The starting design was a 72-residue minibinder with three helices, set against a SKP1-like protein from Camelineae.

Target: MSAKIIKLKSSDGESFEIKEEAARQSQTIFHLIDDDCTDKEIPVPNVTGKILSMVVEYLNKHHVGDANPSTDEDLKKWDAEFMQIDQSTIFDLIMAANHLNIKSLTDLTCQTVADMIKEETPKQIRQRFNIENDFTPEEEKAVLKNYQKAFE

Starting binder: RLRRRLERGRRRARRRGDDVAVQRYDILLLVYDNLDRQARESAPPGESEEAREARVEEEMFGRPNHALLPRQ

Predicted starting complex, target first:
Amino acid sequence: MSAKIIKLKSSDGESFEIKEEAARQSQTIFHLIDDDCTDKEIPVPNVTGKILSMVVEYLNKHHVGDANPSTDEDLKKWDAEFMQIDQSTIFDLIMAANHLNIKSLTDLTCQTVADMIKEETPKQIRQRFNIENDFTPEEEKAVLKNYQKAFE
Amino acid sequence: RLRRRLERGRRRARRRGDDVAVQRYDILLLVYDNLDRQARESAPPGESEEAREARVEEEMFGRPNHALLPRQ
């Protein structure tokens, strides 16, 4: 069980190796292992090598194996440092975590995005996410009036 | 309801071919759904759907902008 190595290939052709135990945290990757094709590279579509390297790093840090596992405090500190990355990388990582069905990474990245936009107005959020304003003039007036009351 | 507004925005972005906006709406929907799941898991007995939605909006945006006003 331990020490078995799974080979992954990113959508842009970069290759990575990961312990099978760490790969089990991704249901998508794990289901691809079941046919005993472990000597083949498993393609990971729609995930670039940059993002896949980060996914592998996360999975290696968080797996429970026969090595000395990290404490909960260690993992919390590591996660905080791991999320000190730019917005576009966080967005790519959240999409990859969801695509690969890695629940803990999805939870981490979703909370990071929520924390980034906490305290922002709807206008600021629309600007950050390049979202079209879909309010009617009447709706926008009501939202702005109500927003002003929230600060009085 | 915030989720329906996000879904509508994504649908409009998809129709106009704006793949970046579609991705951004997908991200916001994932964040919303993740927080909504957590809110349901921690829901006090008898909490209304409206109160839960306000908690999700607060966690996601820092304040329930529309929870400060009567619903109509």
């Amino acid at each position: 069980m331990s020490a078995k190595i799974i080979k992954l290939k990113s959508s842009d052709g970069e290759s990575f190796e990961i312990k099978e135990e760490a790969a089990r945290q991704s249901q998508t990757i794990f289901h691809l292992i079941d046919d005993d094709c472990t000597d083949k590279e498993i393609p990971v579509p729609n995930v670039t090598g940059k993002i896949l390297s980060m996914v592998v790093e996360y999975l290696n840090k968080h797996h429970v194996g026969d090595a000395n596992p990290s404490t909960d405090e260690d993992l919390k500190k590591w996660d905080a440092e791991f999320m000190q990355i730019d917005q576009s990388t966080i967005f790519d990582l959240i999409m990859a975590a969801n695509h690969l069905n890695i629940k803990s990474l999805t939870d981490l990245t979703c909370q990071t995005v929520a924390d980034m936009i906490k305290e922002e107005t709807p206008k600021q959020i629309r600007q950050r996410f390049n979202i079209e304003n879909d309010f009617t003039p009447e709706e926008e007036k009501a939202v702005l009036k109500n927003y002003q009351k929230a600060f009085e | 309801r915030l989720r329906r507004r996000l879904e509508r925005g994504r649908r409009r972005a998809r129709r106009r071919g704006d793949d970046v906006a579609v991705q951004r709406y997908d991200i916001l929907l994932l964040v919303y759904d993740n927080l909504d799941r957590q809110a349901r898991e921690s829901a006090p007995p008898g909490e209304s759907e409206e109160a839960r939605e306000a908690r999700v909006e607060e966690e996601m945006f820092g304040r329930p902008n529309h929870a400060l006003l009567p619903r109509q």

The binder's second helix lay along a largely hydrophobic surface, with Ile27, Leu28, Leu30 and Val31 meeting target residues including Phe91, Ile94, Val113 and Phe129. Arginines on the first helix paired with the target's Glu132 and Asp134, while the third helix contributed Phe61 and Arg63. Throughout, residues numbered above 72 belong to the target.

Nothing was tested at the bench: all structures and effects on binding were computed. Each variant was built on the baseline, the best design up to that point, and compared with it.

## Variant 1: position 28

The substitution p.Leu28Asn replaced a leucine that rested against the target's Phe129 and Ile131. Predicted affinity fell sharply, and the binder could not be placed reliably. A polar amide probably made a poor partner for these greasy side chains.

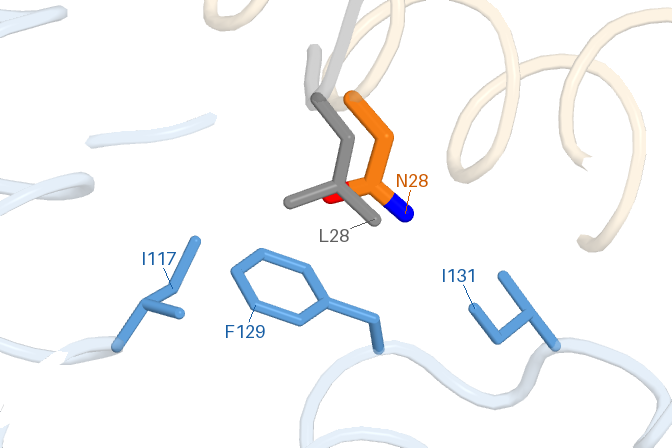
The site of p.Leu28Asn, with the old side chain in gray, the new one in orange and target Ile117, Phe129 and Ile131 in blue. The close-ups each come from a single predicted structure, whose polar contacts are dashed; the discussion ignores those that don't recur across predictions.

## Variant 2: positions 12, 27, 35 and 63

This variant combined p.Arg12Gly, p.Ile27Phe, p.Leu35Ala and p.Arg63Ile. Arg12 had paired with target Asp134, Ile27 had sat against Phe91, Ile94 and Met95, and Leu35 had grazed Gln111 and Ala114. Arg63 had bridged to Glu119 and leaned on Tyr147 and Phe151.

It came out far behind in the prediction, with no dependable pose. Lost salt bridges or crowding at position 27 could have been responsible.

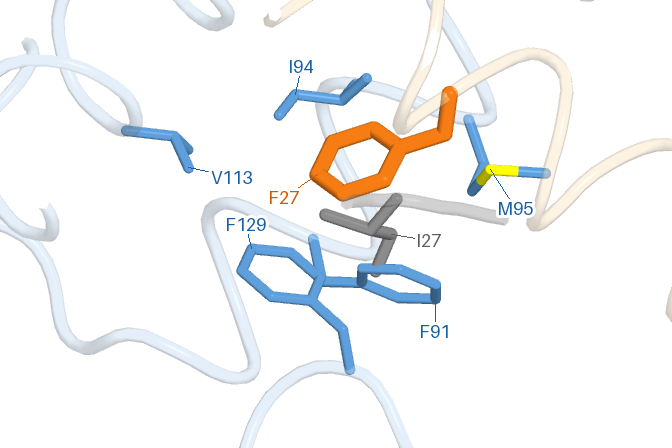
A view of p.Ile27Phe among target Phe91, Ile94, Met95, Val113 and Phe129.

## Variant 3: positions 27, 37, 66 and 69

Next came p.Ile27Thr, p.Arg37Val, p.His66Phe and p.Leu69Met. Ile27 belonged to the hydrophobic center, and Arg37 paired with target Asp107 near the like-charged Lys103. His66 and Leu69 had no lasting partners.

Together they were expected to hurt binding. Phe66 reached target Pro122 and Ile125, and Met69 found Phe135, but Thr27 kept only Phe91 and Val37 lost the salt bridge. The central losses may have outweighed the peripheral gains.

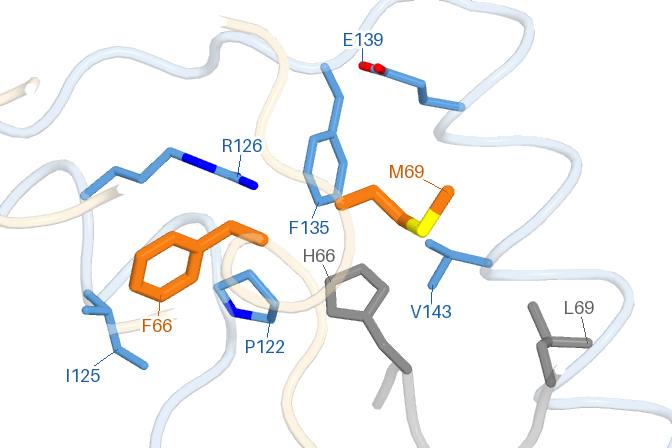
Both p.His66Phe and p.Leu69Met near target Pro122, Ile125 and Phe135, with the old binder overlaid on the new pose.

## Variant 4: position 24

With p.Arg24His, a ring replaced an arginine lying against target Phe91 and Phe129. Predicted affinity held about level. Histidine kept both contacts and hydrogen-bonded to the Phe129 backbone, apparently an even trade. Arg24 stayed for now.

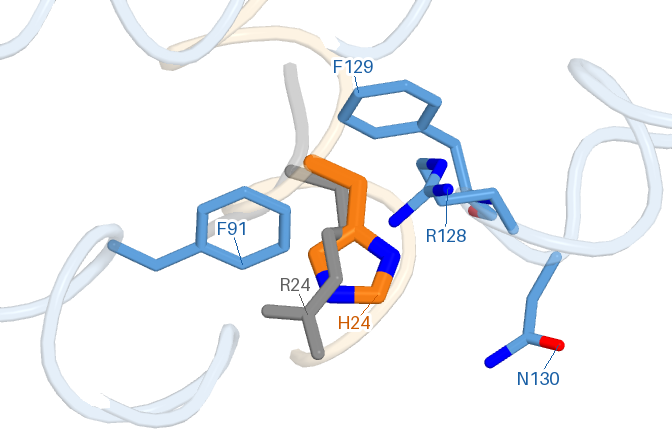
The site of p.Arg24His beside target Phe91, Arg128, Phe129 and Asn130.

## Variant 5: position 69

The substitution p.Leu69Lys put a charge on a loop residue that had no regular contact with the target. The variant came out behind in the prediction. Lysine found no partner either, but the binder shifted and its Arg63 left target Tyr147 and Phe151. Local contacts did not explain the movement.

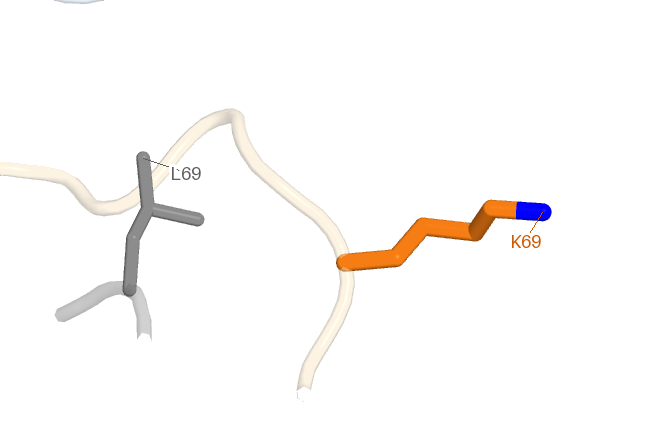
A view of p.Leu69Lys, with the old binder overlaid on the new pose.

## Variant 6: positions 26, 31 and 69

Here p.Asp26Asn and p.Val31Phe joined p.Leu69His. Asp26 had touched target Met95, Val31 had nestled against Cys110, Val113 and Ala114, and Leu69 had been unengaged.

Predicted affinity dropped steeply, and no trustworthy pose emerged. A phenyl ring may have been too large for the valine's site, though that substitution was never tried alone.

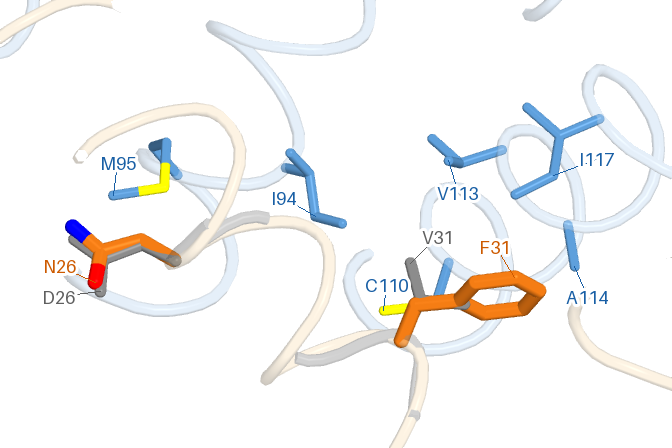
Both p.Val31Phe and p.Asp26Asn near target Met95, Cys110, Val113 and Ala114, with the variant overlaid on the earlier pose.

## Variant 7: positions 5, 16 and 63

Three arginines changed through p.Arg5Met, p.Arg16His and p.Arg63Tyr. They had formed salt bridges with target Asp134, Glu132 and Glu119, respectively, with Arg5 and Arg63 also touching aromatic rings.

The set was expected to hurt binding. Met5 lay against target Asn133, Asp134 and Phe135, but His16 and Tyr63 held nothing consistently. A new bridge from binder Arg8 to Glu139 seemingly could not compensate.

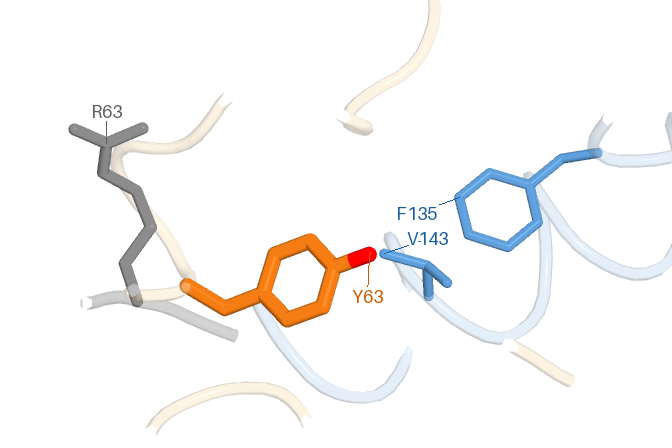
The site of p.Arg63Tyr with target Phe135 and Val143, the old binder overlaid on the new pose.

## Variant 8: positions 12, 59 and 62

This variant carried p.Arg12Gln, p.Glu59Asp and p.Gly62Ala. Arg12 had paired with target Asp134, while Glu59 and Gly62 only brushed the area around Lys118.

Predicted affinity fell. Ala62 settled against Lys118, but neutral Gln12 merely grazed Asp134, and binder Arg63 lost its aromatic neighbors. Either loss might have mattered.

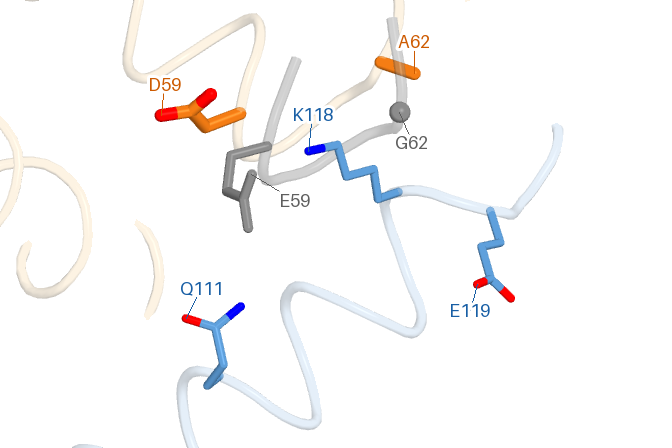
Both p.Glu59Asp and p.Gly62Ala near target Gln111, Lys118 and Glu119.

## Variant 9: positions 5, 21 and 30

The substitutions were p.Arg5Tyr, p.Ala21Asp and p.Leu30Phe. Arg5 had engaged target Asp134 and Phe135, Ala21 had been free, and Leu30 had rested on Ile94 and Asn98.

The prediction put this variant behind. In a shifted pose, Phe30 additionally reached target Thr106 and Cys110, and Tyr5 met Pro122, Arg126, Phe135 and Val143. However, Asp21 sat near the similarly negative Glu132, and repulsion may have offset the extra packing.

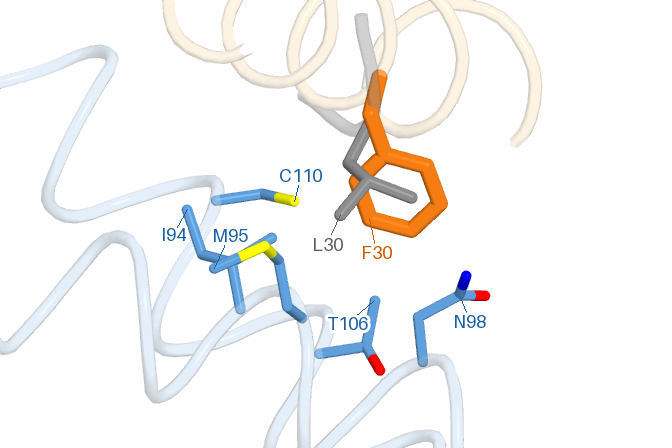
A view of p.Leu30Phe among target Ile94, Met95, Asn98, Thr106 and Cys110.

## Variant 10: positions 38, 60 and 66

Charges arrived with p.Gln38Lys, p.Met60Glu and p.His66Glu. Gln38 had skimmed target Gln111, Met60 had skimmed Ala114, Ile117 and Lys118, and His66 had lacked a partner.

Predicted affinity declined. Lys38 hydrogen-bonded to Gln111, but the glutamates made only glancing contact, and binder Phe61 left Ile125 as the pose moved. Acidic groups perhaps suited this partly hydrophobic stretch poorly.

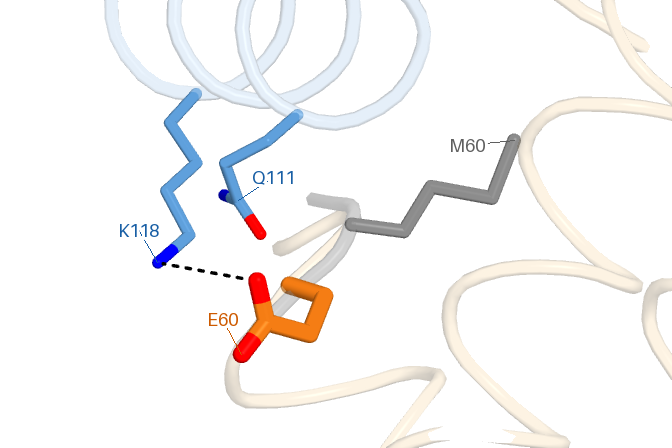
The site of p.Met60Glu near target Gln111 and Lys118, with the old binder overlaid on the new pose.

## Variant 11: positions 24, 63, 64 and 66

Here p.Arg24His returned alongside p.Arg63Ala, p.Pro64Leu and p.His66Leu. Arg24 had lain on target Phe91 and Phe129, and Arg63 had engaged Glu119, Tyr147 and Phe151. Pro64 and His66 had made no persistent contact.

This variant came out ahead in the prediction and became the baseline. The pose shifted, with Ala63 and Leu66 on target Pro122 and Leu64 on Ile125. His24 kept its packing and hydrogen-bonded to Asn130 and the Phe129 backbone.

Since histidine alone had changed little, the third-helix substitutions probably mattered, by covering a hydrophobic patch or removing a helix-straining proline. Their individual shares remained unknown.

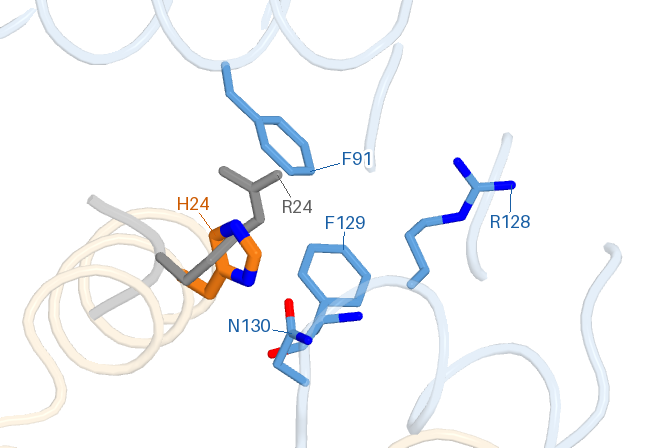
A view of p.Arg24His with target Phe91, Arg128, Phe129 and Asn130.

## Variant 12: position 60

On the new baseline, p.Met60Val shortened a side chain that lightly touched target Gln111, Ile117 and Lys118. Predicted affinity was essentially unchanged. Valine stayed just as marginal, suggesting that this position bore little load, and methionine was retained.

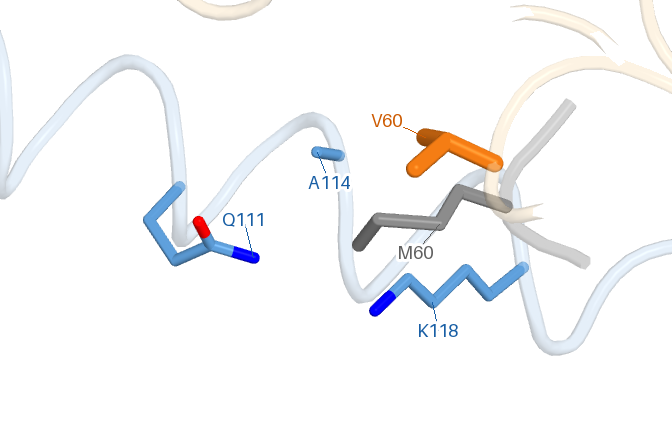
The site of p.Met60Val beside target Gln111, Ala114 and Lys118.

## Variant 13: position 69

By now Leu69 rested on target Tyr147, and p.Leu69Met exchanged it for a more flexible side chain. The prediction showed a near tie. Methionine kept Tyr147 and added Val143, so either hydrophobic residue seemed to serve. Leucine stayed.

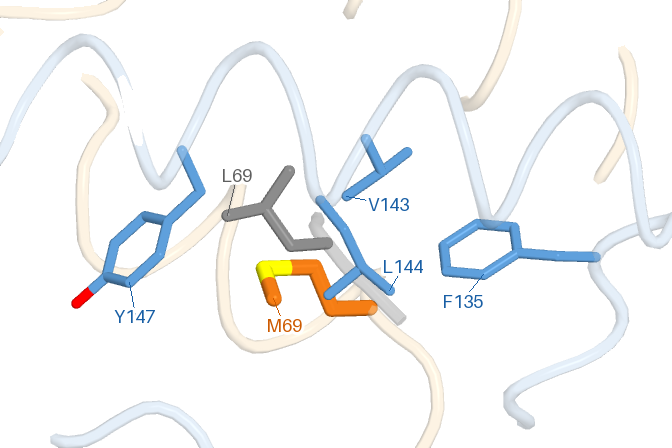
A view of p.Leu69Met among target Phe135, Val143, Leu144 and Tyr147.

## Variant 14: position 16

The substitution p.Arg16Tyr removed an arginine that, in this pose, paired with target Asp134. It was expected to hurt binding. Tyrosine found no stable partner, and binder Arg12 also lost Asp134 and Phe135. The first helix's hold on this acidic loop had probably loosened.

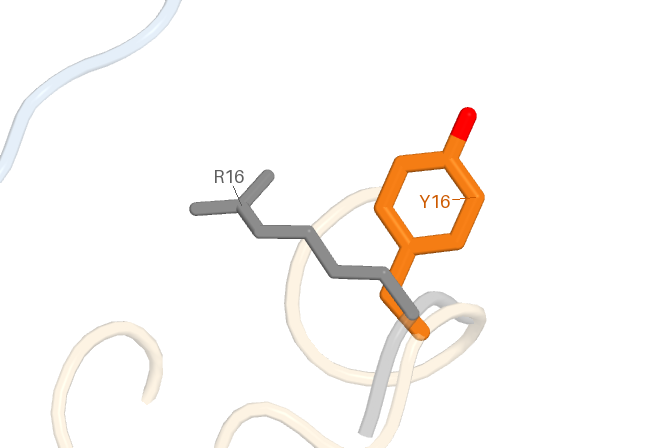
The site of p.Arg16Tyr, with the old binder overlaid on the new pose.

## Variant 15: position 28

With p.Leu28Phe, an aromatic ring replaced the leucine touching target Phe129. Predicted affinity fell. The ring reached Ile117 as well, but binder His24 lost its hydrogen bond to Asn130. Taken with the asparagine result, this suggested a site wanting both leucine's greasiness and its size.

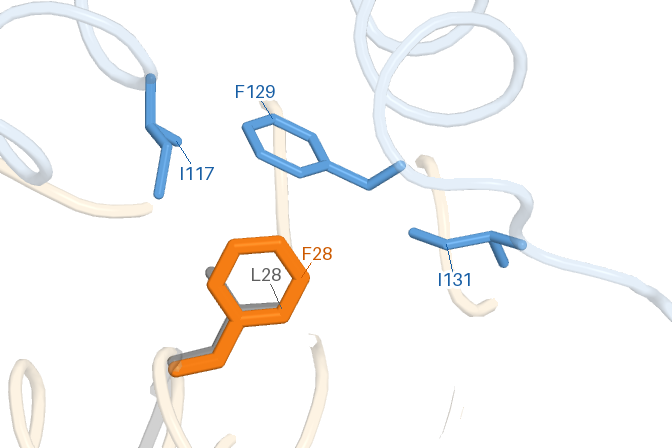
A view of p.Leu28Phe beside target Ile117, Phe129 and Ile131.

## Variant 16: positions 23, 34 and 58

This variant brought together p.Gln23Arg, p.Asn34Ser and p.Glu58Arg. Gln23 had grazed target Asp92 and Met95, Asn34 had hydrogen-bonded to Asp107 and touched Cys110, and Glu58 had been unengaged.

Predicted affinity rose, and all three entered the baseline. Arg23 formed a salt bridge with Asp92, Ser34 preserved the asparagine's contacts, and Arg58 stayed free. The new bridge was a plausible contributor, though it was not isolated. Binder Arg16 lost its bridge to Asp134, so that pairing appeared dispensable here.

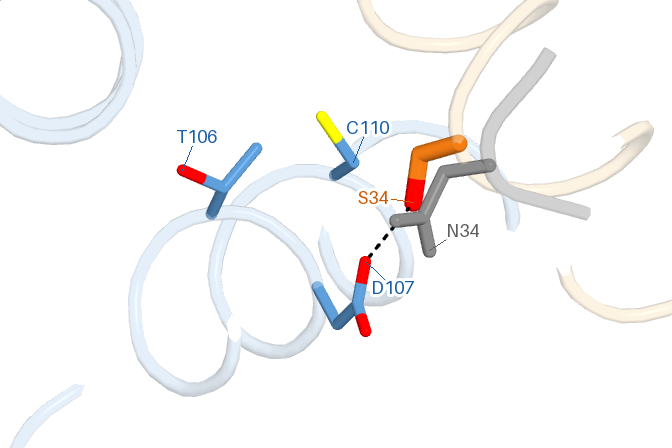
The site of p.Asn34Ser near target Thr106, Asp107 and Cys110.

## Variant 17: position 52

The substitution p.Arg52Thr changed a third-helix residue with no sustained target contact. It came out ahead in the prediction and was carried forward. Threonine did not engage the target either, although binder Leu35 now rested on Gln111 and Met60 on Lys118. Any benefit was presumably indirect.

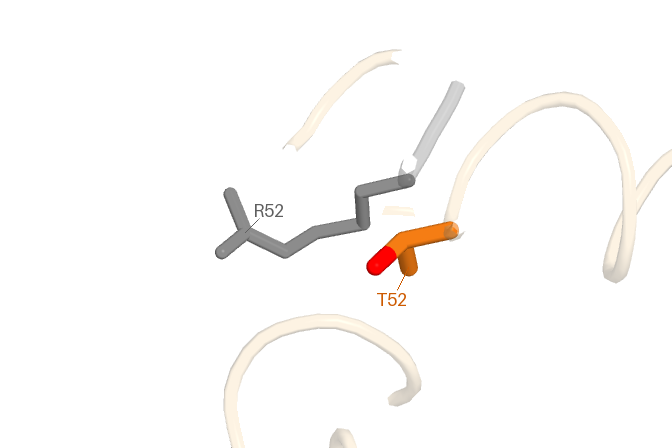
A close view of p.Arg52Thr.

## Variant 18: positions 15, 41 and 67

Next were p.Arg15Asn, p.Glu41Gln and p.Ala67His. Arg15 had brushed target Glu139, and Glu41 had paired with Lys103. Ala67 had tucked against Pro122 and Ile125, its backbone hydrogen-bonding to Arg126 and Asn133.

The combination was expected to hurt binding badly. The pose shifted, Asn15 and Gln41 had no firm partners, and His67 lay on Val143 instead. The missing salt bridge and a ring too large for alanine's niche were both plausible causes.

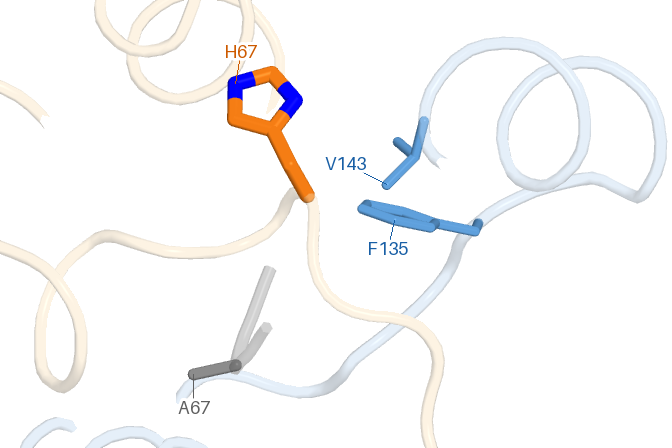
A view of p.Ala67His near target Phe135 and Val143, with the old binder overlaid on the new pose.

## Variant 19: positions 23, 34, 67 and 69

This variant held p.Arg23Lys, p.Ser34Lys, p.Ala67Gln and p.Leu69Phe. Arg23 had paired with target Asp92, and Ser34 had met Asp107 and Cys110. Ala67 had occupied its niche by Pro122, while Leu69 touched Tyr147 and bonded through its backbone to Asn133.

Predicted affinity plunged. Lys23 kept the salt bridge, and Lys34 switched its hydrogen bond to Gln111. In the altered pose, Gln67 moved to Tyr147 and Phe69 to Ile131, both losing their backbone bonds. Enlarging position 67 was again a suspect, but again had company.

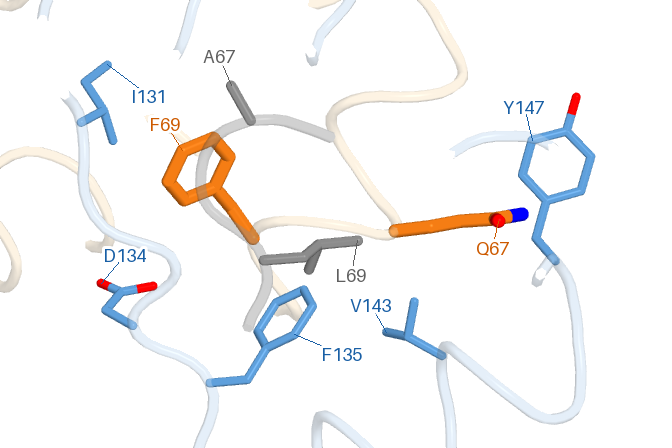
Both p.Ala67Gln and p.Leu69Phe near target Ile131, Phe135 and Tyr147, with the old binder overlaid on the new pose.

## What the target wanted

Variant 17 was the best design, far ahead of the start in the prediction and with a confidently modelled interface. It carried p.Gln23Arg, p.Arg24His, p.Asn34Ser, p.Arg52Thr, p.Glu58Arg, p.Arg63Ala, p.Pro64Leu and p.His66Leu.

Final binder: RLRRRLERGRRRARRRGDDVAVRHYDILLLVYDSLDRQARESAPPGESEEATEARVEREMFGALNLALLPRQ

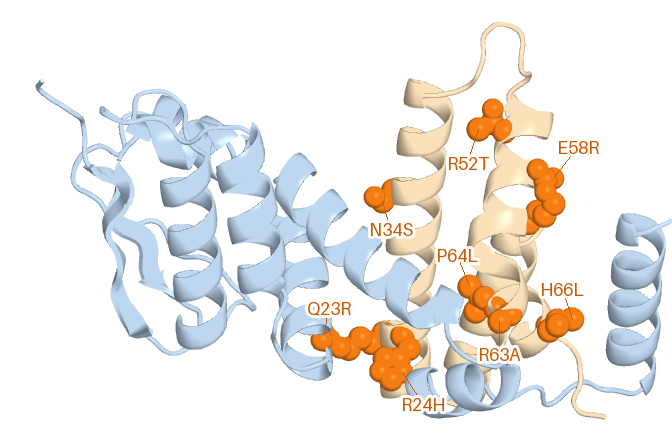
The final complex, with the target in pale blue, the binder in pale orange and the changed side chains as orange spheres.

The predictions favored an aliphatic center of binder Ile27, Leu28, Leu30 and Val31, covering the target around Phe91, Ile94, Val113 and Phe129. Complementary charges flanked it: Arg23 with Asp92, Arg37 with Asp107 and Glu41 with Lys103. Position 24 accepted histidine or arginine, position 34 carried a compact hydrogen-bonding residue, and arginines at 12 and 16 stayed beside the target's acidic loop.

Near the binder's end, they favored leucines at 64 and 66 and a small alanine at 67 against target Pro122 and Ile125, with leucine or methionine at 69 on Tyr147. The changes to avoid were polar or aromatic replacements in the center, tyrosine at 16 and, more tentatively, bulk at 67 or an acid near target Glu132. Outside positions 16 and 28, those cautions rested on combined substitutions.